# Antibody substitutions at a NepR domain interface

Target, an anti-sigma factor NepR domain-containing protein from Micrococcales: MSWTKTRSQIAHTKRRDPNADTTELTRQLKAERLEDYIERVVNAAPPLTSEQRDRIAALLRPAGAHE

Starting antibody Fv: VH: EVQLVESGGGLVQPGGSLRLSCAASGFTISDYGMNWVRQAPGKGLEWVGEISSKASGSTTHYAESVKGRFTISRDDSKNSLYLQMNSLKTEDTAVYYCARERDEDSYGGDGGQYLDPWGQGTTVTVSS VL: DIVMTQTPLSLSVTPGQPASISCKSSQSNDADILPLFLNWVLQKPGQSPQRLIYEASNRFSGVPDRFSGSGSGTDFTLKISRVEAEDVGVYYCMQLHGQTTFGQGTKLEIK

A model of the two together, with the target as the first chain:
Amino acid sequence: MSWTKTRSQIAHTKRRDPNADTTELTRQLKAERLEDYIERVVNAAPPLTSEQRDRIAALLRPAGAHE
Amino acid sequence: EVQLVESGGGLVQPGGSLRLSCAASGFTISDYGMNWVRQAPGKGLEWVGEISSKASGSTTHYAESVKGRFTISRDDSKNSLYLQMNSLKTEDTAVYYCARERDEDSYGGDGGQYLDPWGQGTTVTVSS
Amino acid sequence: DIVMTQTPLSLSVTPGQPASISCKSSQSNDADILPLFLNWVLQKPGQSPQRLIYEASNRFSGVPDRFSGSGSGTDFTLKISRVEAEDVGVYYCMQLHGQTTFGQGTKLEIK
């Protein structure tokens, strides 16, 4: 889906310039793949508990971001 | 049903020119990236170049060994890919394959990027 | 320039025995996503290349389950659990991260 388009964009960017900085695209790819995986797990049986979902959500919050 | 057929290979002297064709059937060639890959006698596969899909701008890229001498083009009305080879050298002697680049969305949001199908190849011999 | 290095370059296997082929990429940047671009192809004698594995470990439809791919970072492996006569040919790893690059090939023979 979206991550496969981002993968293709990385490949095309590197074809144009092998030294291109694809850091932002790679960050985007990793986020999209994680989103896709989480969506599949959350929508599959057995569903995650509220506690499990809360623990996973907490992993994404940076320390000190609550200020 | 999906098929690629190369043609136009033959014997040519060093410094000469030759144009290879790759006819696609069972799919619309402009929807995909297309690649040329060659294989010298007794050697491995060597990528030659590509042309991106029409949606991606039909941009071309070449291996350093052929840059400036080879040109890839596509004729959408004939559903065909071409490789124009100029200033040929003996090291260009090889079987030339065309291959379709897939960037296929798969079930569950995953997709593959790979070459399929490949043509049967056409032989180019560069010799005095 | 990215180099894909295969070992061994030649492999002679008794039918029914396993085979293992290594492929290493010189691309150290983006190594964590490199498997997403990594394929294996087989060229049987007198034939054009044919697809085998995509994304380092996924078999294409019609590929027997005795073939398996694995790897992470820059190191990849193709294994055949029990080699059969129809498996003879040259195996190439290839990557599509940037310009398409092939390994040197590994010739598999039956002894």

The site was largely helical and rich in basic residues. Heavy-chain E50 and E101 formed salt bridges with target R15, while heavy-chain D103 and light-chain E55 paired with target R7. Light-chain I33, L36 and F37 lay against a patch including target I10 and L29. Numbering runs sequentially along each chain.

All structures and binding outcomes here were computed rather than measured. Each candidate was built on the reference, the best design so far, and its substitutions were kept only if it ranked higher.

## CDR-H3, CDR-L1 and their surroundings

With heavy-chain E101->Y, predicted affinity stayed about level. The salt bridge to target R15 disappeared, and tyrosine only grazed A11 and R15. Heavy-chain E50 also paired with that arginine, which may have cushioned the loss.

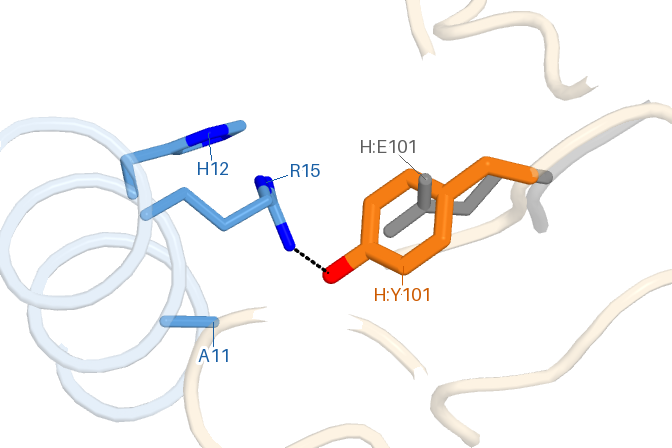
Heavy-chain E101->Y near target A11, H12 and R15, with the old side chain gray, the new one orange and target residues blue. Throughout, dashed lines are the polar contacts of just the one model drawn; only those that persist from model to model count as bonds in the text.

Heavy-chain G108->A was likely on par with the reference. Neither residue made a lasting target contact. Elsewhere, light-chain D30 lost its salt bridge to target K14 at no apparent cost.

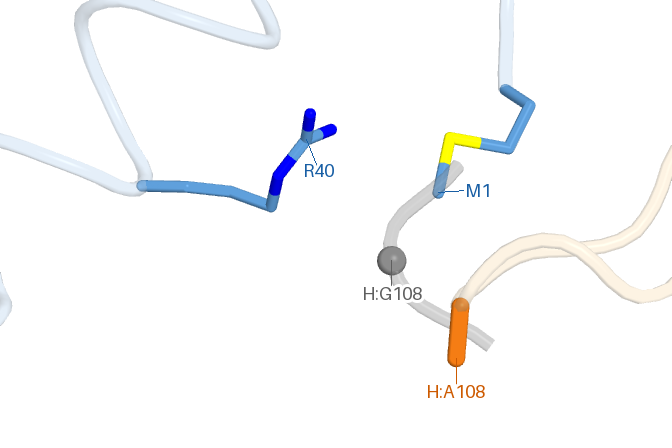
Heavy-chain G108->A with target M1 and R40.

Heavy-chain S56->K/light-chain D30->L, placed in the reference, shifted predicted binding very unfavorably. The serine had brushed target H12, and the aspartate had paired with K14. The candidate could not be placed reliably, so its contacts were unknown. Adding positive charge while removing negative charge plausibly suited this basic site poorly.

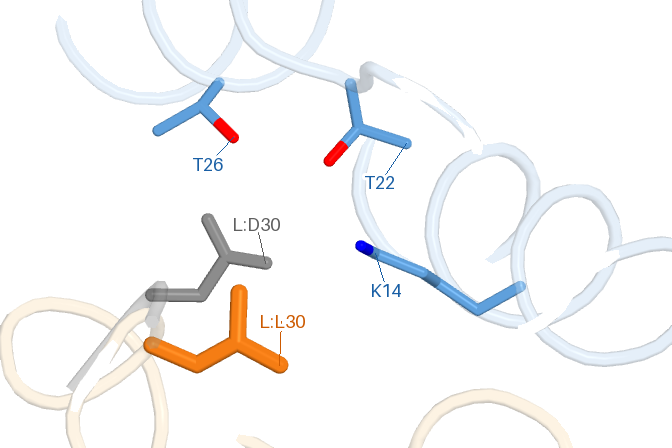
Light-chain D30->L, overlaid on the reference pose, with target K14, T22 and T26.

For heavy-chain Q113->Y/light-chain F37->V, modelled binding strength persisted. Where glutamine had made only glancing contacts, tyrosine rested against target R7 and A11 and hydrogen-bonded to H12 and R15. The smaller valine kept phenylalanine's contact with target R7 but lost I10. A gain and a loss may have cancelled.

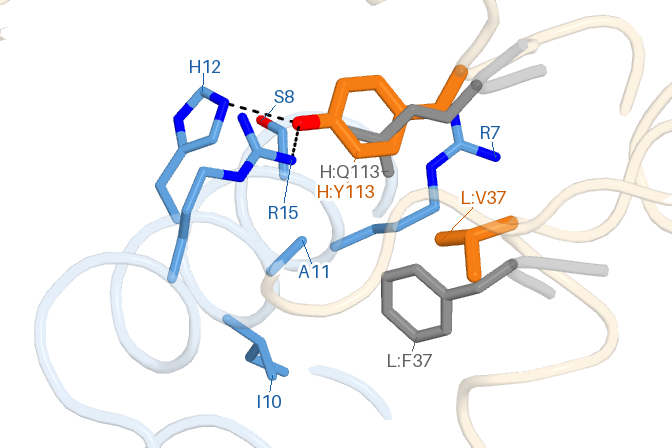
Heavy-chain Q113->Y/light-chain F37->V with target R7, I10, A11, H12 and R15.

Modelling suggested that, upon heavy-chain D105->F/light-chain L36->G, the antibody lost much of its affinity. The aspartate had skimmed target M1, T4 and K5. The leucine had packed against target L29 and R33, its backbone hydrogen-bonding to R7. No dependable pose emerged. Lost leucine packing, a looser loop or the removed charge could each have contributed.

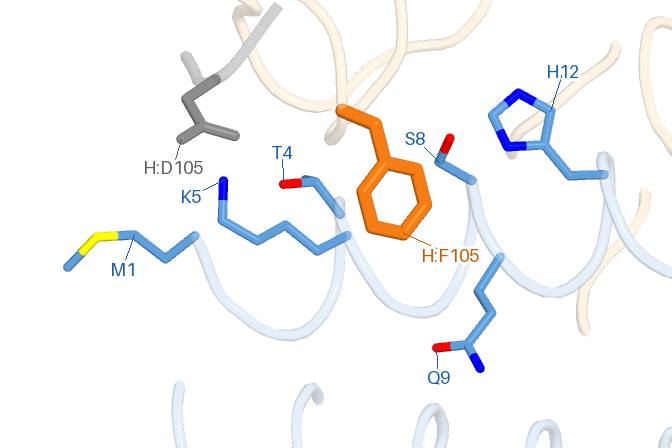
Heavy-chain D105->F, overlaid on the reference pose, with target T4, K5, S8 and H12.

All told, the light-chain D30->Y candidate was predicted to bind more weakly. Tyrosine could not reproduce the salt bridge to target K14, and the pose was uncertain. Since that bridge had already vanished harmlessly once, aspartate's small size or its contribution to overall charge may have mattered more.

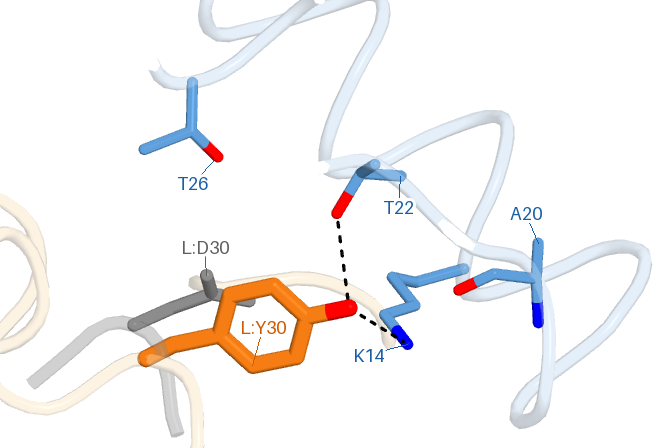
Light-chain D30->Y with target K14, T22 and T26.

## The glycine-rich stretch of CDR-H3

With heavy-chain G109->I/G111->L, affinity was expected to stay put. Isoleucine lost glycine's faint contact with target M1, while position 111 went from brushing T4 and R7 to brushing only R7. Neither larger side chain found a surface to settle on.

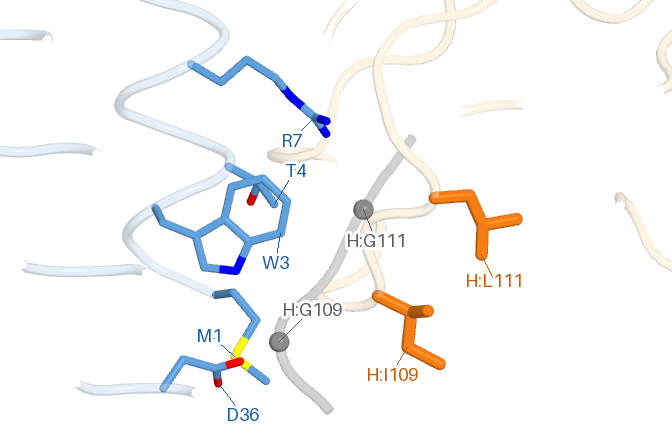
Heavy-chain G109->I/G111->L with target M1, W3, T4 and R7.

Heavy-chain G111->L alone likely bound about as well as the reference. Fleeting contacts with target T4 and R7 gave way to a hydrogen bond to R7. That bond used the antibody backbone, so the added side chain apparently contributed little.

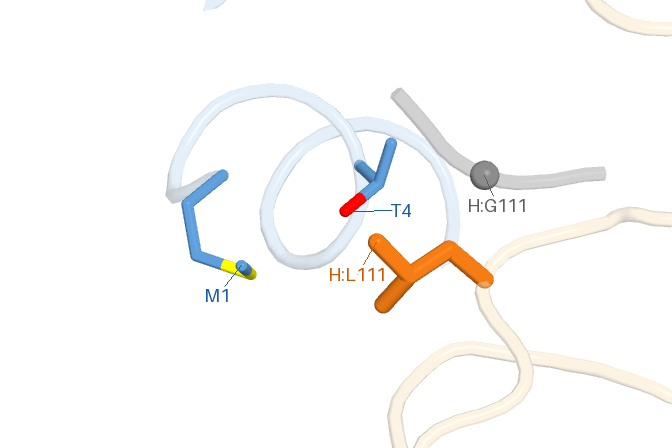
Heavy-chain G111->L with target M1 and T4, the reference overlaid on the candidate's pose.

Heavy-chain Q113->L shifted computed binding favorably, and this candidate became the reference. Glutamine had hovered near target R7, S8, A11 and R15, whereas leucine packed against R7. Arginine carries its charge on a hydrocarbon stem, which probably suited a nonpolar neighbor. Light-chain I33 also gained contact with target K30, while light-chain D30 lost its bridge to K14.

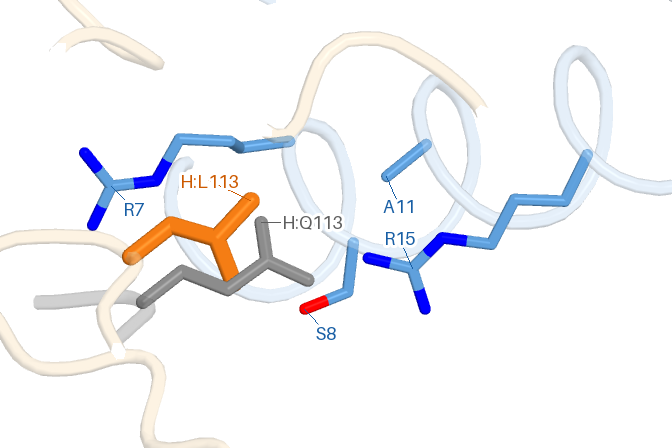
Heavy-chain Q113->L with target R7, S8, A11 and R15.

For heavy-chain Y107->S, predicted binding strength held steady. Tyrosine had leaned on target R40, and serine made no persistent contact, suggesting that this peripheral packing was dispensable.

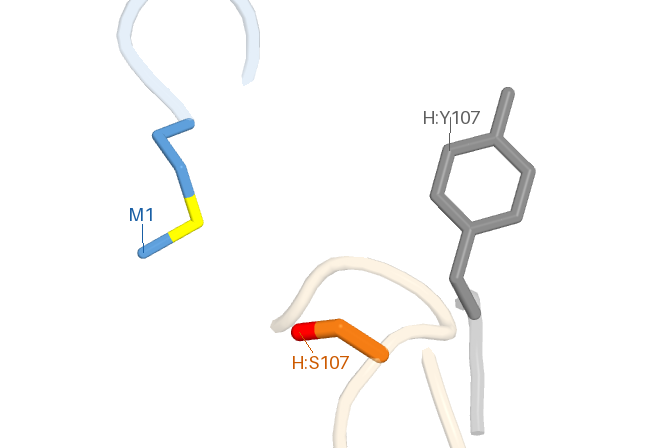
Heavy-chain Y107->S with target M1, the reference overlaid on the candidate's pose.

## The helix face from target R7 to R15

Modelling indicated that, upon heavy-chain G33->Y/light-chain T100->I, the antibody gained affinity, and both substitutions were carried forward. Glycine had offered no stable contact, but tyrosine packed against target H12 and hydrogen-bonded to it, as an aromatic ring bearing a hydroxyl can. Isoleucine settled against target R15, which threonine had scarcely reached.

Heavy-chain E101 also gained a hydrogen bond to target H12 and light-chain F37 reached A11, while heavy-chain H61 lost its packing on R15. Neither substitution was tested alone, so the credit could not be divided.

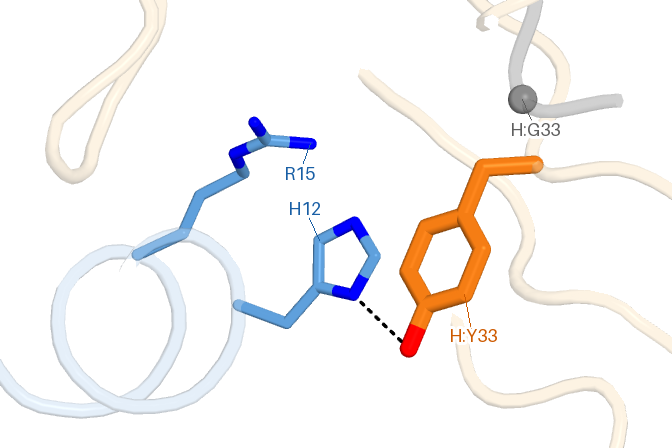
Heavy-chain G33->Y with target H12 and R15.

Overall, the light-chain F37->E candidate was predicted to bind far more weakly. Phenylalanine had covered target R7, I10 and A11. Glutamate kept R7 and added a salt bridge to it, but left the two nonpolar residues, and heavy-chain L113 lost its own R7 packing. The new charge pair apparently could not repay the lost hydrophobic contact.

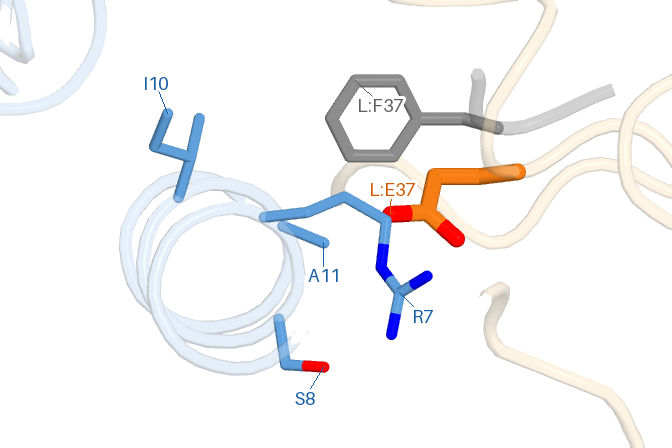
Light-chain F37->E with target R7, I10 and A11.

With heavy-chain L113->I/light-chain H97->L, expected affinity hardly moved. Isoleucine only skimmed target R7, A11 and R15, while the new leucine preserved histidine's packing on K14. Light-chain D30 regained its bridge to target K14 and light-chain I33 met I10, perhaps offsetting the looser fit at R7.

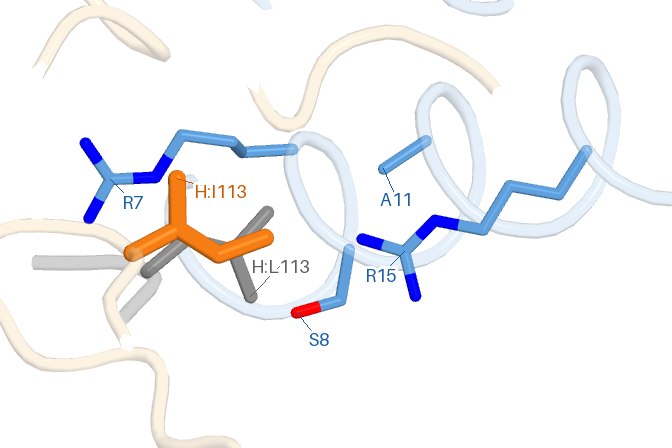
Heavy-chain L113->I with target R7, A11 and R15.

Heavy-chain D103->P/L113->D likely made a poorer binder than the reference. Proline gave up packing on target T4 and S8, a hydrogen bond to S8 and a salt bridge to R7. The aspartate at 113 still lay against R7 and formed its own bridge. Either proline's rigidity and lost contacts or the cost of burying a charge at 113 could explain the decline.

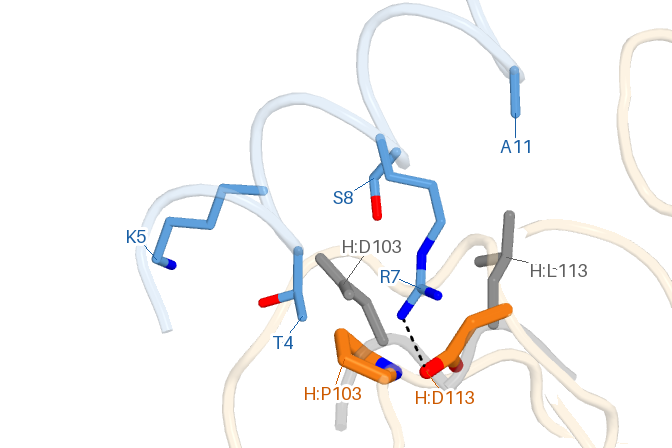
Heavy-chain D103->P/L113->D with target T4, R7 and S8.

Light-chain F37->Y/Q99->P left predicted binding about where it was. Tyrosine retained packing on target R7 and A11, exchanging the I10 contact for a hydrogen bond to the R7 backbone. Proline rested on target R15, which glutamine had only grazed, and heavy-chain H61 returned there too. The added contacts brought no evident advantage.

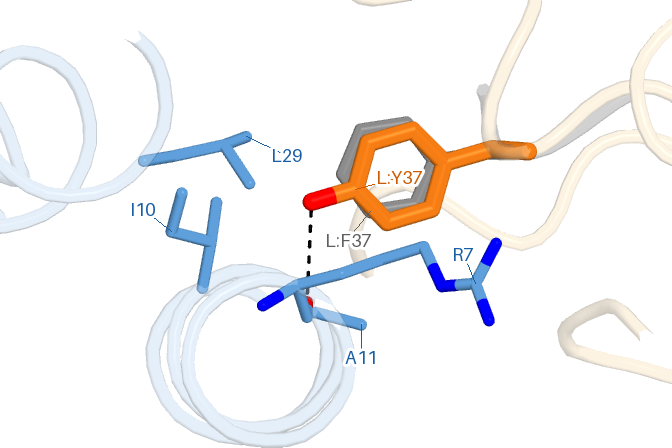
Light-chain F37->Y with target R7, I10 and A11.

For heavy-chain D103->N/light-chain H97->F, modelled binding strength grew, and the pair entered the reference. Asparagine gave up aspartate's contacts with target T4, R7 and S8 and lay against H12. Neighboring heavy-chain E104 gained packing on target T4 and K5 and a backbone hydrogen bond to K5. Phenylalanine kept histidine's contact with target K14 and extended to I10. Rearranged loop contacts, wider nonpolar coverage or both may have outweighed the lost salt bridge.

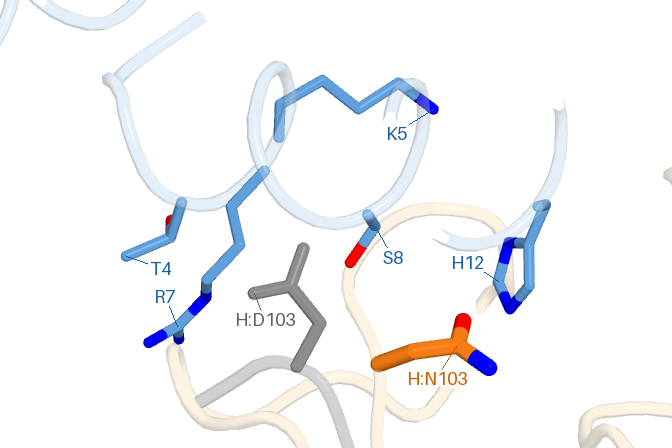
Heavy-chain D103->N with target T4, K5, R7, S8 and H12.

## CDR-L1 and CDR-L2

Modelling suggested that, upon light-chain I33->S/E55->M, affinity fell sharply. Isoleucine had packed against target L29, whereas serine barely reached T26 and L29. Methionine lay against target W3 but forfeited glutamate's bridge to R7. Heavy-chain N103 and G112 gained hydrogen bonds to R7, while heavy-chain N103 left target H12 and heavy-chain E104 lost contacts with T4 and K5. With heavy-chain D103 already replaced, removing the arginine's remaining acidic partner may have been costly, though the two substitutions were not separated.

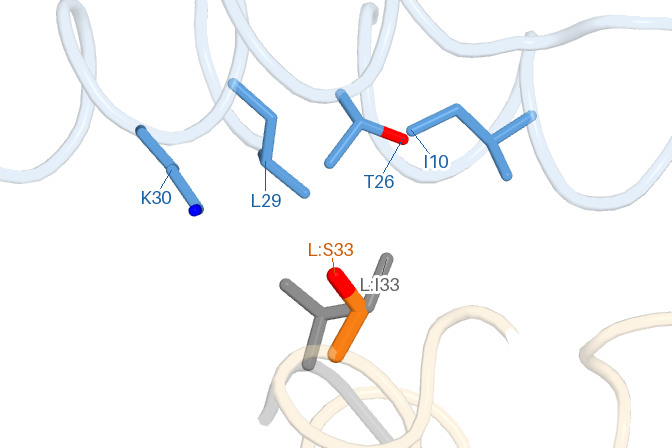
Light-chain I33->S with target I10, T26, L29 and K30.

## The whole interface

The best design combined heavy-chain G33->Y/D103->N/Q113->L with light-chain H97->F/T100->I and was predicted to bind far better than the start.

Its sequence: VH: EVQLVESGGGLVQPGGSLRLSCAASGFTISDYYMNWVRQAPGKGLEWVGEISSKASGSTTHYAESVKGRFTISRDDSKNSLYLQMNSLKTEDTAVYYCARERNEDSYGGDGGLYLDPWGQGTTVTVSS VL: DIVMTQTPLSLSVTPGQPASISCKSSQSNDADILPLFLNWVLQKPGQSPQRLIYEASNRFSGVPDRFSGSGSGTDFTLKISRVEAEDVGVYYCMQLFGQITFGQGTKLEIK

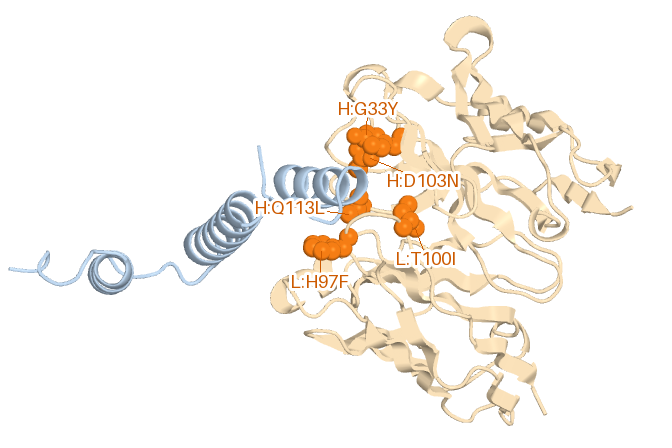
The final complex, with the target pale blue, the antibody pale orange and side chains that differ from the start as orange spheres.

The predictions favored nonpolar and aromatic packing along the target's basic helix. That meant leucine at heavy-chain 113 against R7, an aromatic ring at light-chain 37 over R7 and A11, and phenylalanine at light-chain 97 against I10 and K14. Heavy-chain Y33 and N103 met target H12, and light-chain I100 met R15. Of the retained substitutions, only the leucine was assessed alone.

Acidic residues complemented this packing: heavy-chain E50 and E101 at target R15, heavy-chain D105 at K5, light-chain E55 at R7 and light-chain D32 at K30. The predictions also favored keeping light-chain D30, even without its salt bridge, while the changes tried between heavy-chain 107 and 111 made little difference.

The clearest change to avoid was an acid at light-chain 37. Paired substitutions also argued, less directly, against an acid at heavy-chain 113, added positive charge, and shrinking light-chain I33 or L36. Despite the target's many basic residues, the predictions did not favor new salt bridges made in place of hydrophobic side chains.